# Minibinder variants against the AP-1 sigma 3 subunit

The target is adaptor related protein complex 1 subunit sigma 3, from a bony vertebrate (Euteleostomi). The sequence used here may cover only part of the protein.

Target sequence: MIHFILLFSRQGKLRLQKWYTTLPDKERKKITREIVQTILARNQKMSSFVDWKDLKLVYKRCMLVYIFAVQ

The starting design, an 82-residue minibinder: SDFINFLDGAMRAVDAGSPIVEYLGRNENGVEELHRVPIDLEPEEGPDLHDPAVRARRRAELMRNIKIVLIWFKATIKRLLQ

Predicted structure:
């Protein structure tokens, strides 16, 4: 199940988001910040799969970073 | 699925220069309705942020990246959800 999809720049600016779970905006912003920090800290040679809390993050790094959080 | 409609809406928003993505998706009761979500069309920080050509280039880059996400979703993520 997809929980959310985030598109952000290599500088960490969120460009597009879609949430499949109902969460308050405060929680969405917190999760976004944590994921952006985690993904941007990874180097280019690391895998496109990250375990984050109880989710698996599947991402692709291009000019934008795309993240799909799946269960 | 709603995700494909969402990406199609995002492409329409970028093409029109609209800061709002509109797409048909299901609400909490399973009824199809029109959804509106924001999209950031502004370029990243840089020396020529107000230049119309730079802004058009950034929008073209965003459009290209959304299309890549659509292809990637169909080829990769759809299989993971099954």
């Amino acid at each position: 199940m997809i929980h959310f999809i985030l598109l952000f720049s290599r500088q960490g600016k969120l460009r597009l988001q879609k949430w499949y779970t109902t969460l308050p905006d405060k929680e969405r912003k917190k999760i976004t910040r944590e994921i952006v920090q985690t993904i941007l800290a990874r180097n280019q040679k690391m895998s496109s799969f990250v375990d984050w809390k109880d989710l698996k993050l599947v991402y692709k790094r291009c000019m934008l970073v795309y993240i799909f959080a799946v269960q | 699925s709603d995700f494909i409609n969402f990406l199609d809406g995002a492409m329409r928003a970028v093409d029109a220069g609209s800061p709002i993505v509109e797409y048909l998706g299901r609400n909490e009761n399973g009824v199809e309705e029109l959804h509106r979500v924001p999209i950031d069309l502004e370029p990243e920080e840089g020396p020529d942020l107000h230049d119309p050509a730079v802004r058009a280039r950034r929008r073209a880059e965003l459009m290209r990246n959304i299309k890549i996400v659509l292809i990637w979703f169909k080829a990769t993520i759809k299989r993971l959800l099954q």

The site spans several strands and their adjoining loops. The target's strands present hydrophobic side chains, including Ile5, Leu7, Leu16, Tyr66 and Phe68, along with basic Arg15 and Lys18. Its loops add Ile2, Lys13, Tyr20, Met63 and Leu64.

All structures and binding effects described here are computed rather than measured. Each variant is built on the current lead, meaning the best design so far, and is compared with it. Mutations are always in the binder.

## Phe73 to Met

In the starting design, Phe73 in helix 2 rests against target Phe68. With methionine here, predicted affinity is much higher, and the variant becomes the current lead.

Met73 reaches both Tyr66 and Phe68 of the target. The binder shifts, moving its Phe3 from target Phe68 to target Ile2 and Tyr20. A flexible side chain probably fits these aromatic rings better than another rigid ring does.

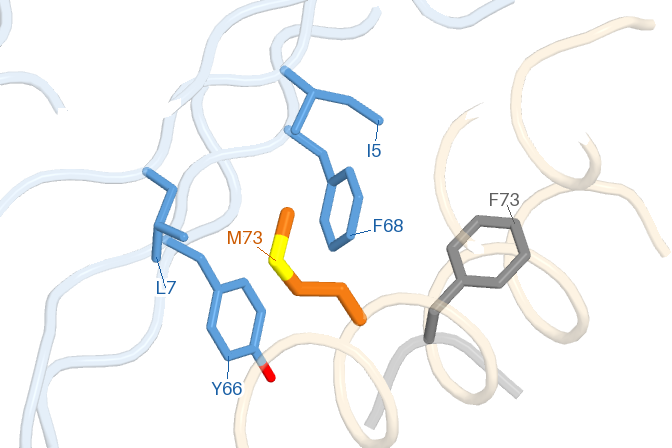
Phe73 to Met near target Ile5, Leu7, Tyr66 and Phe68, with the old binder overlaid on the new pose, the old side chain gray, the new one orange and target residues blue. Throughout, dashed lines are the polar contacts of just the one model drawn; some don't hold up in repeat predictions, and the text doesn't count them.

## Ile39 to Tyr

Ile39 sits in a binder loop and contacts target Leu16. The tyrosine variant underperforms in silico and is set aside.

Tyr39 still touches target Leu16, so lost contact does not explain the result. The large ring may fit less snugly than a compact aliphatic group.

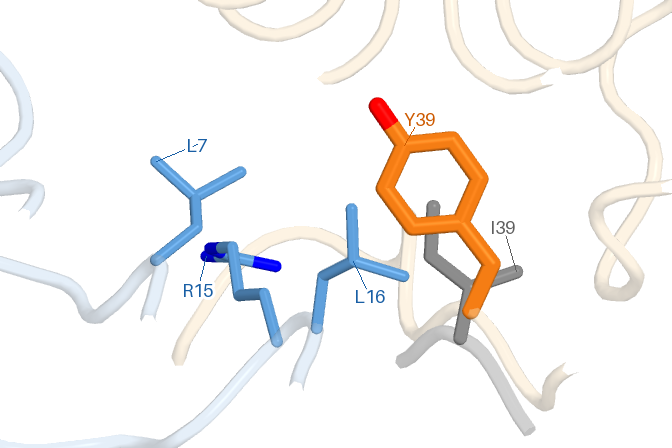
Ile39 to Tyr beside target Leu7, Arg15 and Leu16.

## Pro38 to Ile, Ile39 to Gln and Leu62 to Gln

Pro38 in strand 2 grazes target Arg15 and Leu16, Ile39 meets target Leu16, and Leu62 in helix 2 leans on target Arg15. Computed binding drops sharply, leaving the lead unchanged.

No reliable bound arrangement emerges. Replacing hydrophobic contacts with polar amides may be responsible, as may losing the proline's stiffness.

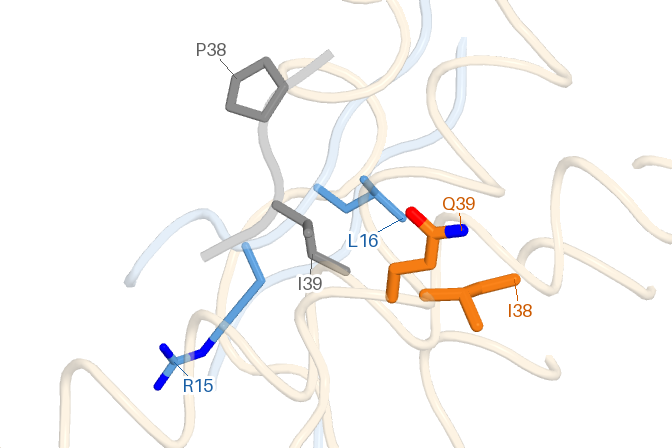
Pro38 to Ile and Ile39 to Gln, superimposed on the earlier pose near target Arg15 and Leu16.

## Phe3 to Tyr, Asp40 to Pro and Ile66 to Arg

Phe3 in helix 1 touches target Ile2, Ile5, Lys18 and Tyr20. The binder's loop residue Asp40 forms salt bridges with target Lys13 and Arg15 and pairs with the latter's backbone. Ile66 in helix 2 contacts target Leu64. The modelled interaction gets far weaker, and none of the mutations is kept.

The binder cannot be placed with confidence. Proline has neither a negative charge nor a backbone NH, which makes it a plausible cause, although the other mutations could contribute.

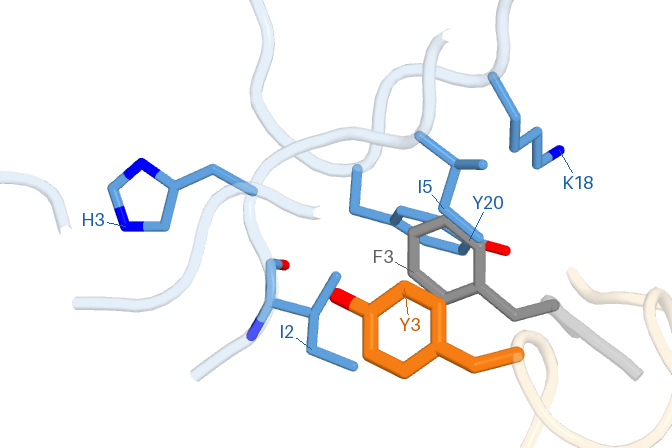
Phe3 to Tyr among target Ile2, His3, Ile5, Lys18 and Tyr20.

## Asp40 to Glu, Val69 to Phe and Met73 to Ile

Asp40 pairs with target Lys13 and Arg15. In helix 2, Val69 touches target Leu64 and Tyr66, and Met73 spans target Tyr66 and Phe68. Predicted affinity is much lower, so the lead stands.

Glu40 keeps the backbone hydrogen bonds but loses the salt bridges, suggesting that length matters as well as charge. Phe69 meets target Leu7 and Tyr66, while Ile73 retains only target Phe68. Any of these changes could contribute to the drop.

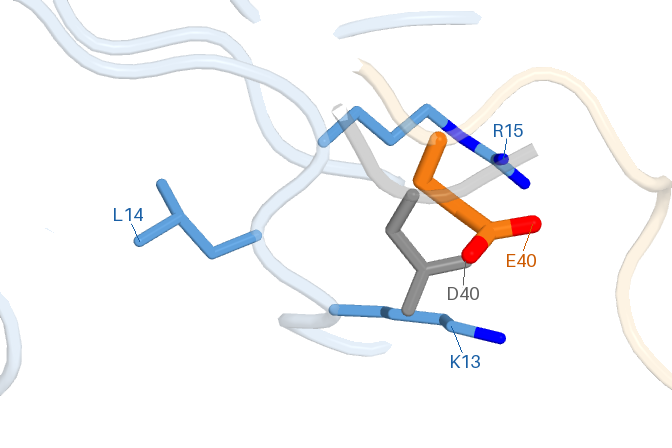
Asp40 to Glu next to target Lys13, Leu14 and Arg15.

## Ile39 to Glu and Leu81 to Met

Ile39 lies against target Leu16, while Leu81, at the end of helix 2, only brushes target Ile2. This pair is expected to hurt binding greatly and is dropped.

Met81 remains marginal, and Glu39 finds no stable partner. Binder Asp40 also loses its salt bridge and backbone pairing with target Arg15. A charge facing a hydrophobic patch probably unsettles the loop.

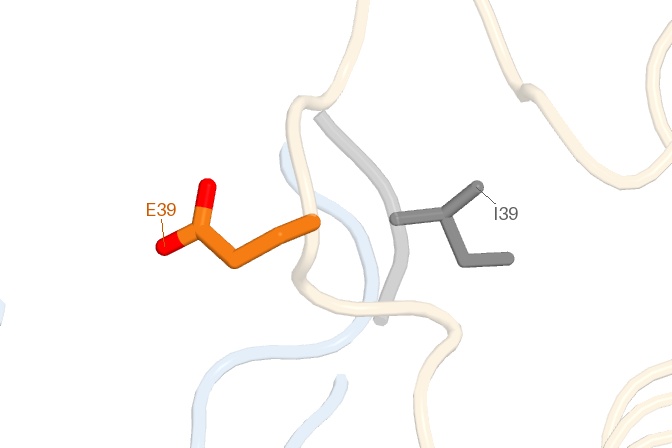
Ile39 to Glu, with the old binder overlaid on the new pose and no target residue near enough to show.

## Ile39 to Arg

Here the isoleucine touching target Leu16 is the only residue replaced. Computed binding goes down steeply, and the lead keeps Ile39.

The prediction gives no dependable pose. Together with the tyrosine, glutamine and glutamate variants, this suggests that the position needs a compact, nonpolar side chain.

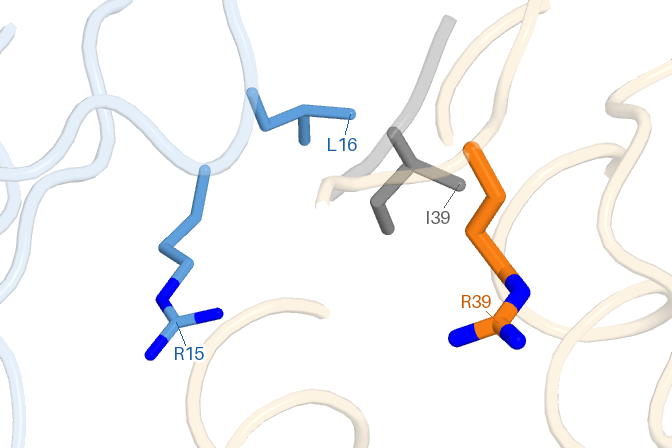
Ile39 to Arg near target Arg15 and Leu16.

## Asp40 to His and Met73 to Arg

Asp40 engages target Lys13 and Arg15, and Met73 covers target Tyr66 and Phe68. The variant underperforms by a wide margin in silico and is not retained.

Its placement is too uncertain to read contacts from. Removing an acid beside basic residues and putting a charge into a hydrophobic contact could both be costly.

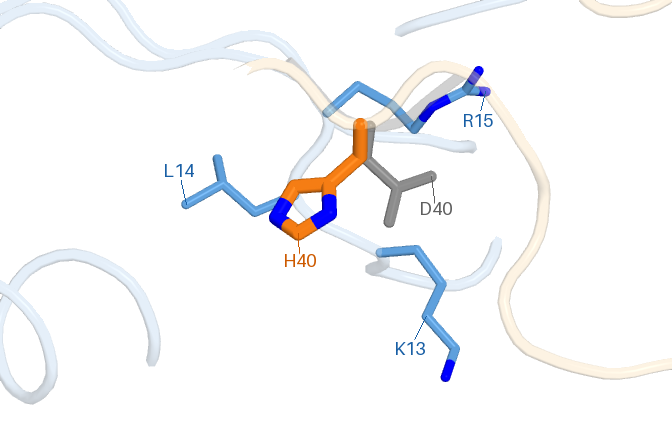
Asp40 to His alongside target Lys13, Leu14 and Arg15.

## Phe3 to Val and Val69 to Ala

Phe3 contacts target Ile2, Ile5, Lys18 and Tyr20, and Val69 contacts target Leu64 and Tyr66. The modelled interaction gets stronger, and both mutations join the current lead.

Val3 keeps target Ile2 and Tyr20, while Ala69 meets target Leu7 and Tyr66. Binder Phe6 now reaches target Ile5 and binder Ile66 reaches target Leu7, although Met73 leaves target Phe68. Smaller side chains may let the helices settle more comfortably, but neither mutation can be credited alone.

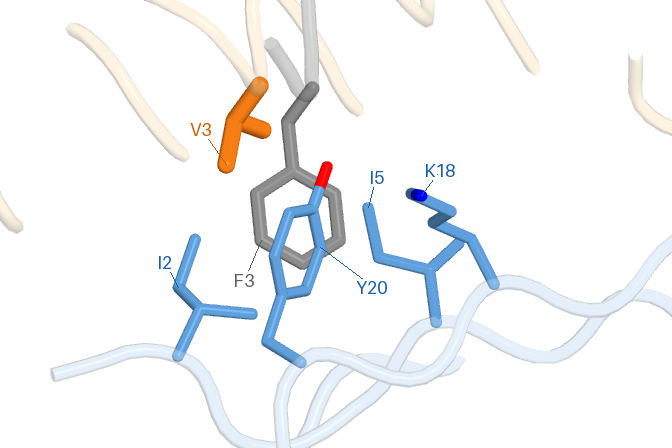
Phe3 to Val with target Ile2, Ile5, Lys18 and Tyr20.

## Val31 to Glu, Trp72 to Phe and Ile77 to Ala

Val31 in strand 2 has no lasting contact with the target. In helix 2, Trp72 spreads over target Val58, Tyr59, Lys60, Tyr66 and Phe68, and Ile77 touches target Ile2 and Phe68. Predicted affinity is higher, so all three mutations are carried forward.

Glu31 stays off the interface, Phe72 rests on target Tyr66, and Ala77 on target Phe68. Binder Met73 regains target Phe68, binder Glu44 forms a salt bridge with target Arg15, and binder Asp2 hydrogen-bonds to target Tyr20. Less bulk on helix 2 may improve the overall seating, though the individual effects are unresolved.

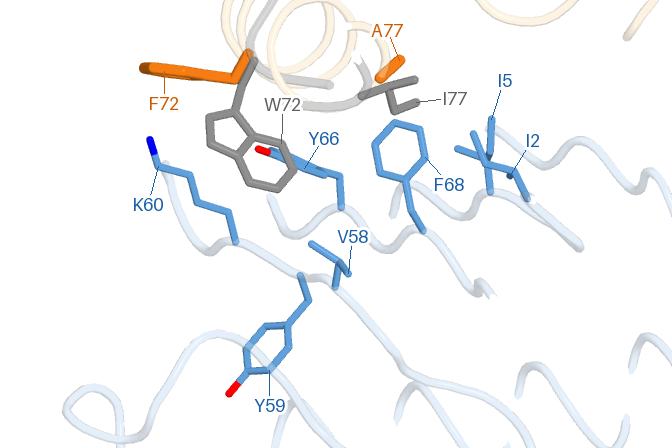
Trp72 to Phe and Ile77 to Ala near target residues including Ile2, Val58, Lys60, Tyr66 and Phe68.

## Leu62 to Tyr, Ala69 to Phe and Met73 to Phe

Along helix 2, Leu62 touches target Arg15, Ala69 skims target Leu7, Cys62 and Tyr66, and Met73 contacts target Leu7, Tyr66 and Phe68. Computed binding falls far below that of the lead, which is kept.

Tyr62 hydrogen-bonds to target Arg15, Phe69 meets target Cys62, Met63 and Leu64, and Phe73 adds target Ile5. Binder Glu44 leaves target Lys13, but the contacts hardly explain so large a fall. The added rings may crowd the interface.

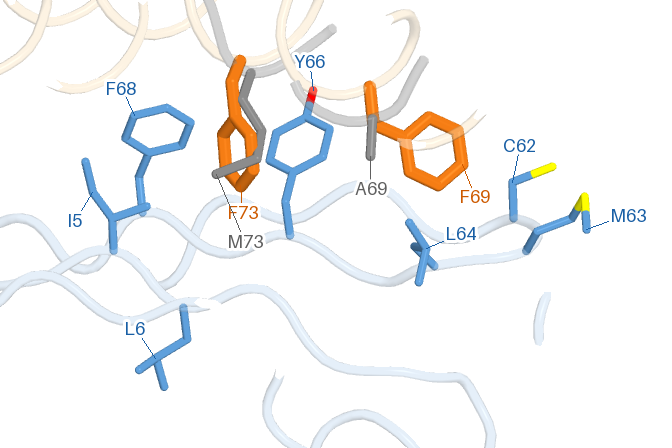
Met73 to Phe and Ala69 to Phe near target residues including Ile5, Cys62, Met63, Leu64, Tyr66 and Phe68.

## Ala10 to Glu and Glu42 to Pro

Ala10 in helix 1 lightly touches target Leu16, and the binder's loop residue Glu42 hydrogen-bonds through its backbone to target Arg15. The modelled interaction becomes much weaker, and the pair is discarded.

Glu10 has no steady partner, and Pro42 touches target Arg15 without the hydrogen bond. Ile39 loses target Leu16, and Asp40 its salt bridge with target Lys13. Either the new charge or the constrained backbone could be displacing the loop.

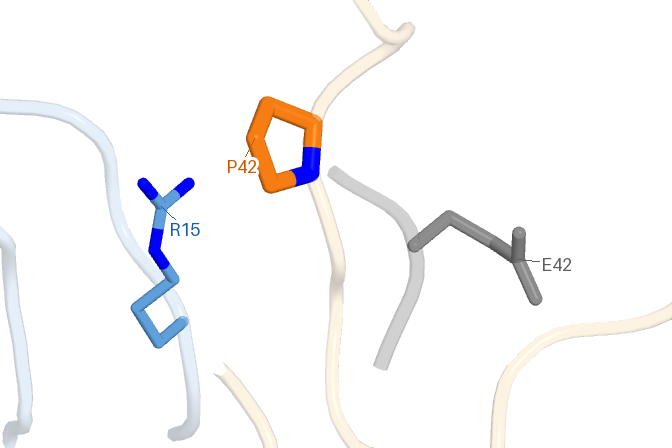
Glu42 to Pro beside target Arg15, with the old binder superimposed on the new pose.

## Leu80 to Pro and Leu81 to Phe

At the end of helix 2, Leu80 contacts target Phe68 and Leu81 contacts target Ile2. Predicted affinity is far lower, so both leucines stay.

Neither new residue holds a contact. The binder shifts, and its Asp40 and Glu44 lose their salt bridges with target Arg15. Proline may fray the helix end, although its effect is not separated from the phenylalanine's.

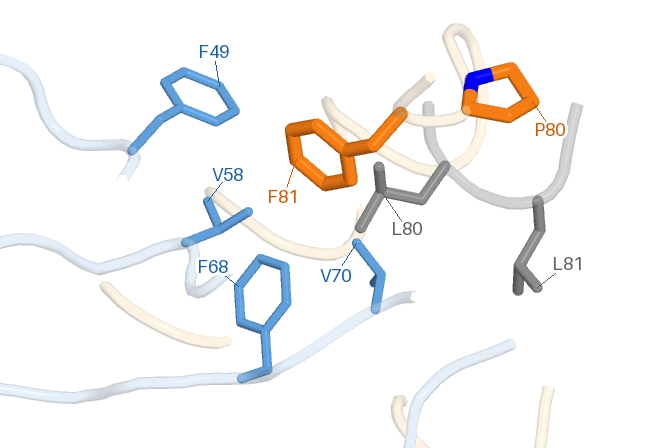
Leu80 to Pro and Leu81 to Phe near target Phe49, Val58, Phe68 and Val70, with the old binder overlaid on the new pose.

## Pro38 to Tyr and Leu70 to Gln

Pro38 makes glancing contact with target Arg15 and Leu16, as Leu70 in helix 2 does with target Leu16. The combination is expected to hurt binding severely and is not adopted.

Both replacements sit out of steady contact. Binder Asn65 gains hydrogen bonds to target Tyr66, but the salt bridges to target Arg15 disappear. The original residues may support the binder's shape near this part of the site.

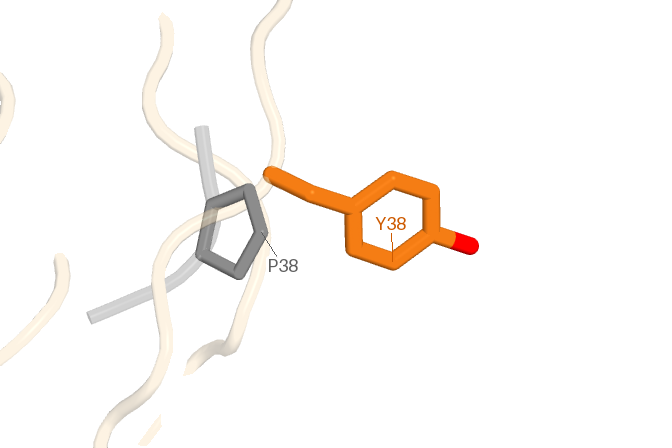
Pro38 to Tyr, with no target residue close enough to appear.

## Val3 to Ala

Val3 nestles against target Ile2, Ile5 and Tyr20. Computed binding is essentially unchanged, and the lead keeps valine.

Ala3 gives up that packing but forms a backbone hydrogen bond to target Tyr20, while binder Leu80 gains target Val70. The gains and losses may cancel.

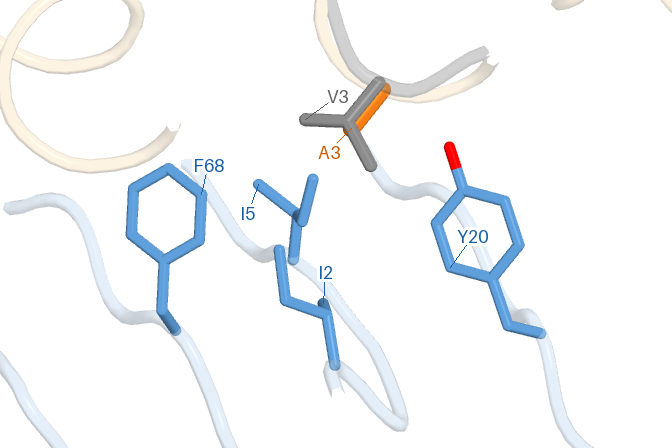
Val3 to Ala among target Ile2, Ile5, Tyr20 and Phe68.

## Ser18 to Lys, Met63 to Lys and Leu80 to Tyr

The binder's Ser18, in a loop, and Met63, in helix 2, make no persistent target contact, whereas Leu80 rests on target Phe68. In silico, the variant strongly underperforms the lead and is left behind.

None of the new side chains engages the target steadily. Binder Glu44 loses its salt bridge with target Arg15, and binder Leu62 no longer touches that residue. Losing the Leu80 contact may matter, as may adding positive charge to a binder facing a basic site.

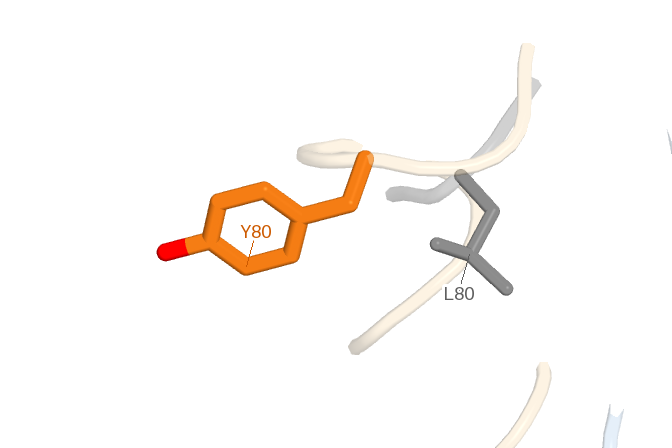
Leu80 to Tyr, with the old binder overlaid on the new pose and no target residue within drawing range.

## The final design

The best design overall carries Phe3 to Val, Val31 to Glu, Val69 to Ala, Trp72 to Phe, Phe73 to Met and Ile77 to Ala. Its predicted binding is far stronger than the starting design's, and its interface is modelled with confidence.

Final sequence: SDVINFLDGAMRAVDAGSPIVEYLGRNENGEEELHRVPIDLEPEEGPDLHDPAVRARRRAELMRNIKIALIFMKATAKRLLQ

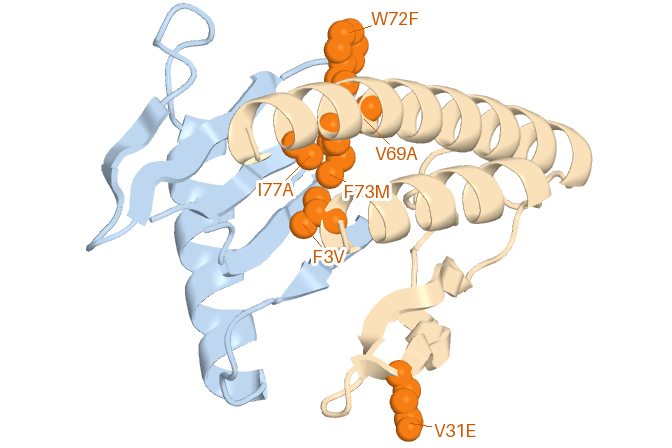
The whole final complex, with the target pale blue, the binder pale orange and side chains that differ from the start as orange spheres.

## What this target wants from a binder

The predictions favor an acidic loop against target Lys13 and Arg15. Binder Asp40 supplies salt bridges and backbone pairing, supported by the backbone of Glu42 and the charge of Glu44. Beside them, compact hydrophobic Ile39 suits target Leu16.

Over target Leu7, Tyr66 and Phe68, they favor a hydrophobic helix of modest bulk. In the binder, this means flexible Met73, the clearest single gain, together with Phe72, small residues at 69 and 77, and Thr76 hydrogen-bonding to target Tyr66. Leucines at 80 and 81 extend this face to target Phe68 and Ile2. At binder position 3, valine and alanine do about equally well.

The predictions argue against aromatic or charged residues at binder position 39. With less certainty, because the mutations come in groups, they also disfavor replacing Asp40 or Pro38, crowding helix 2 with rings, adding positive charge, and introducing proline into the contact loop or the helix end.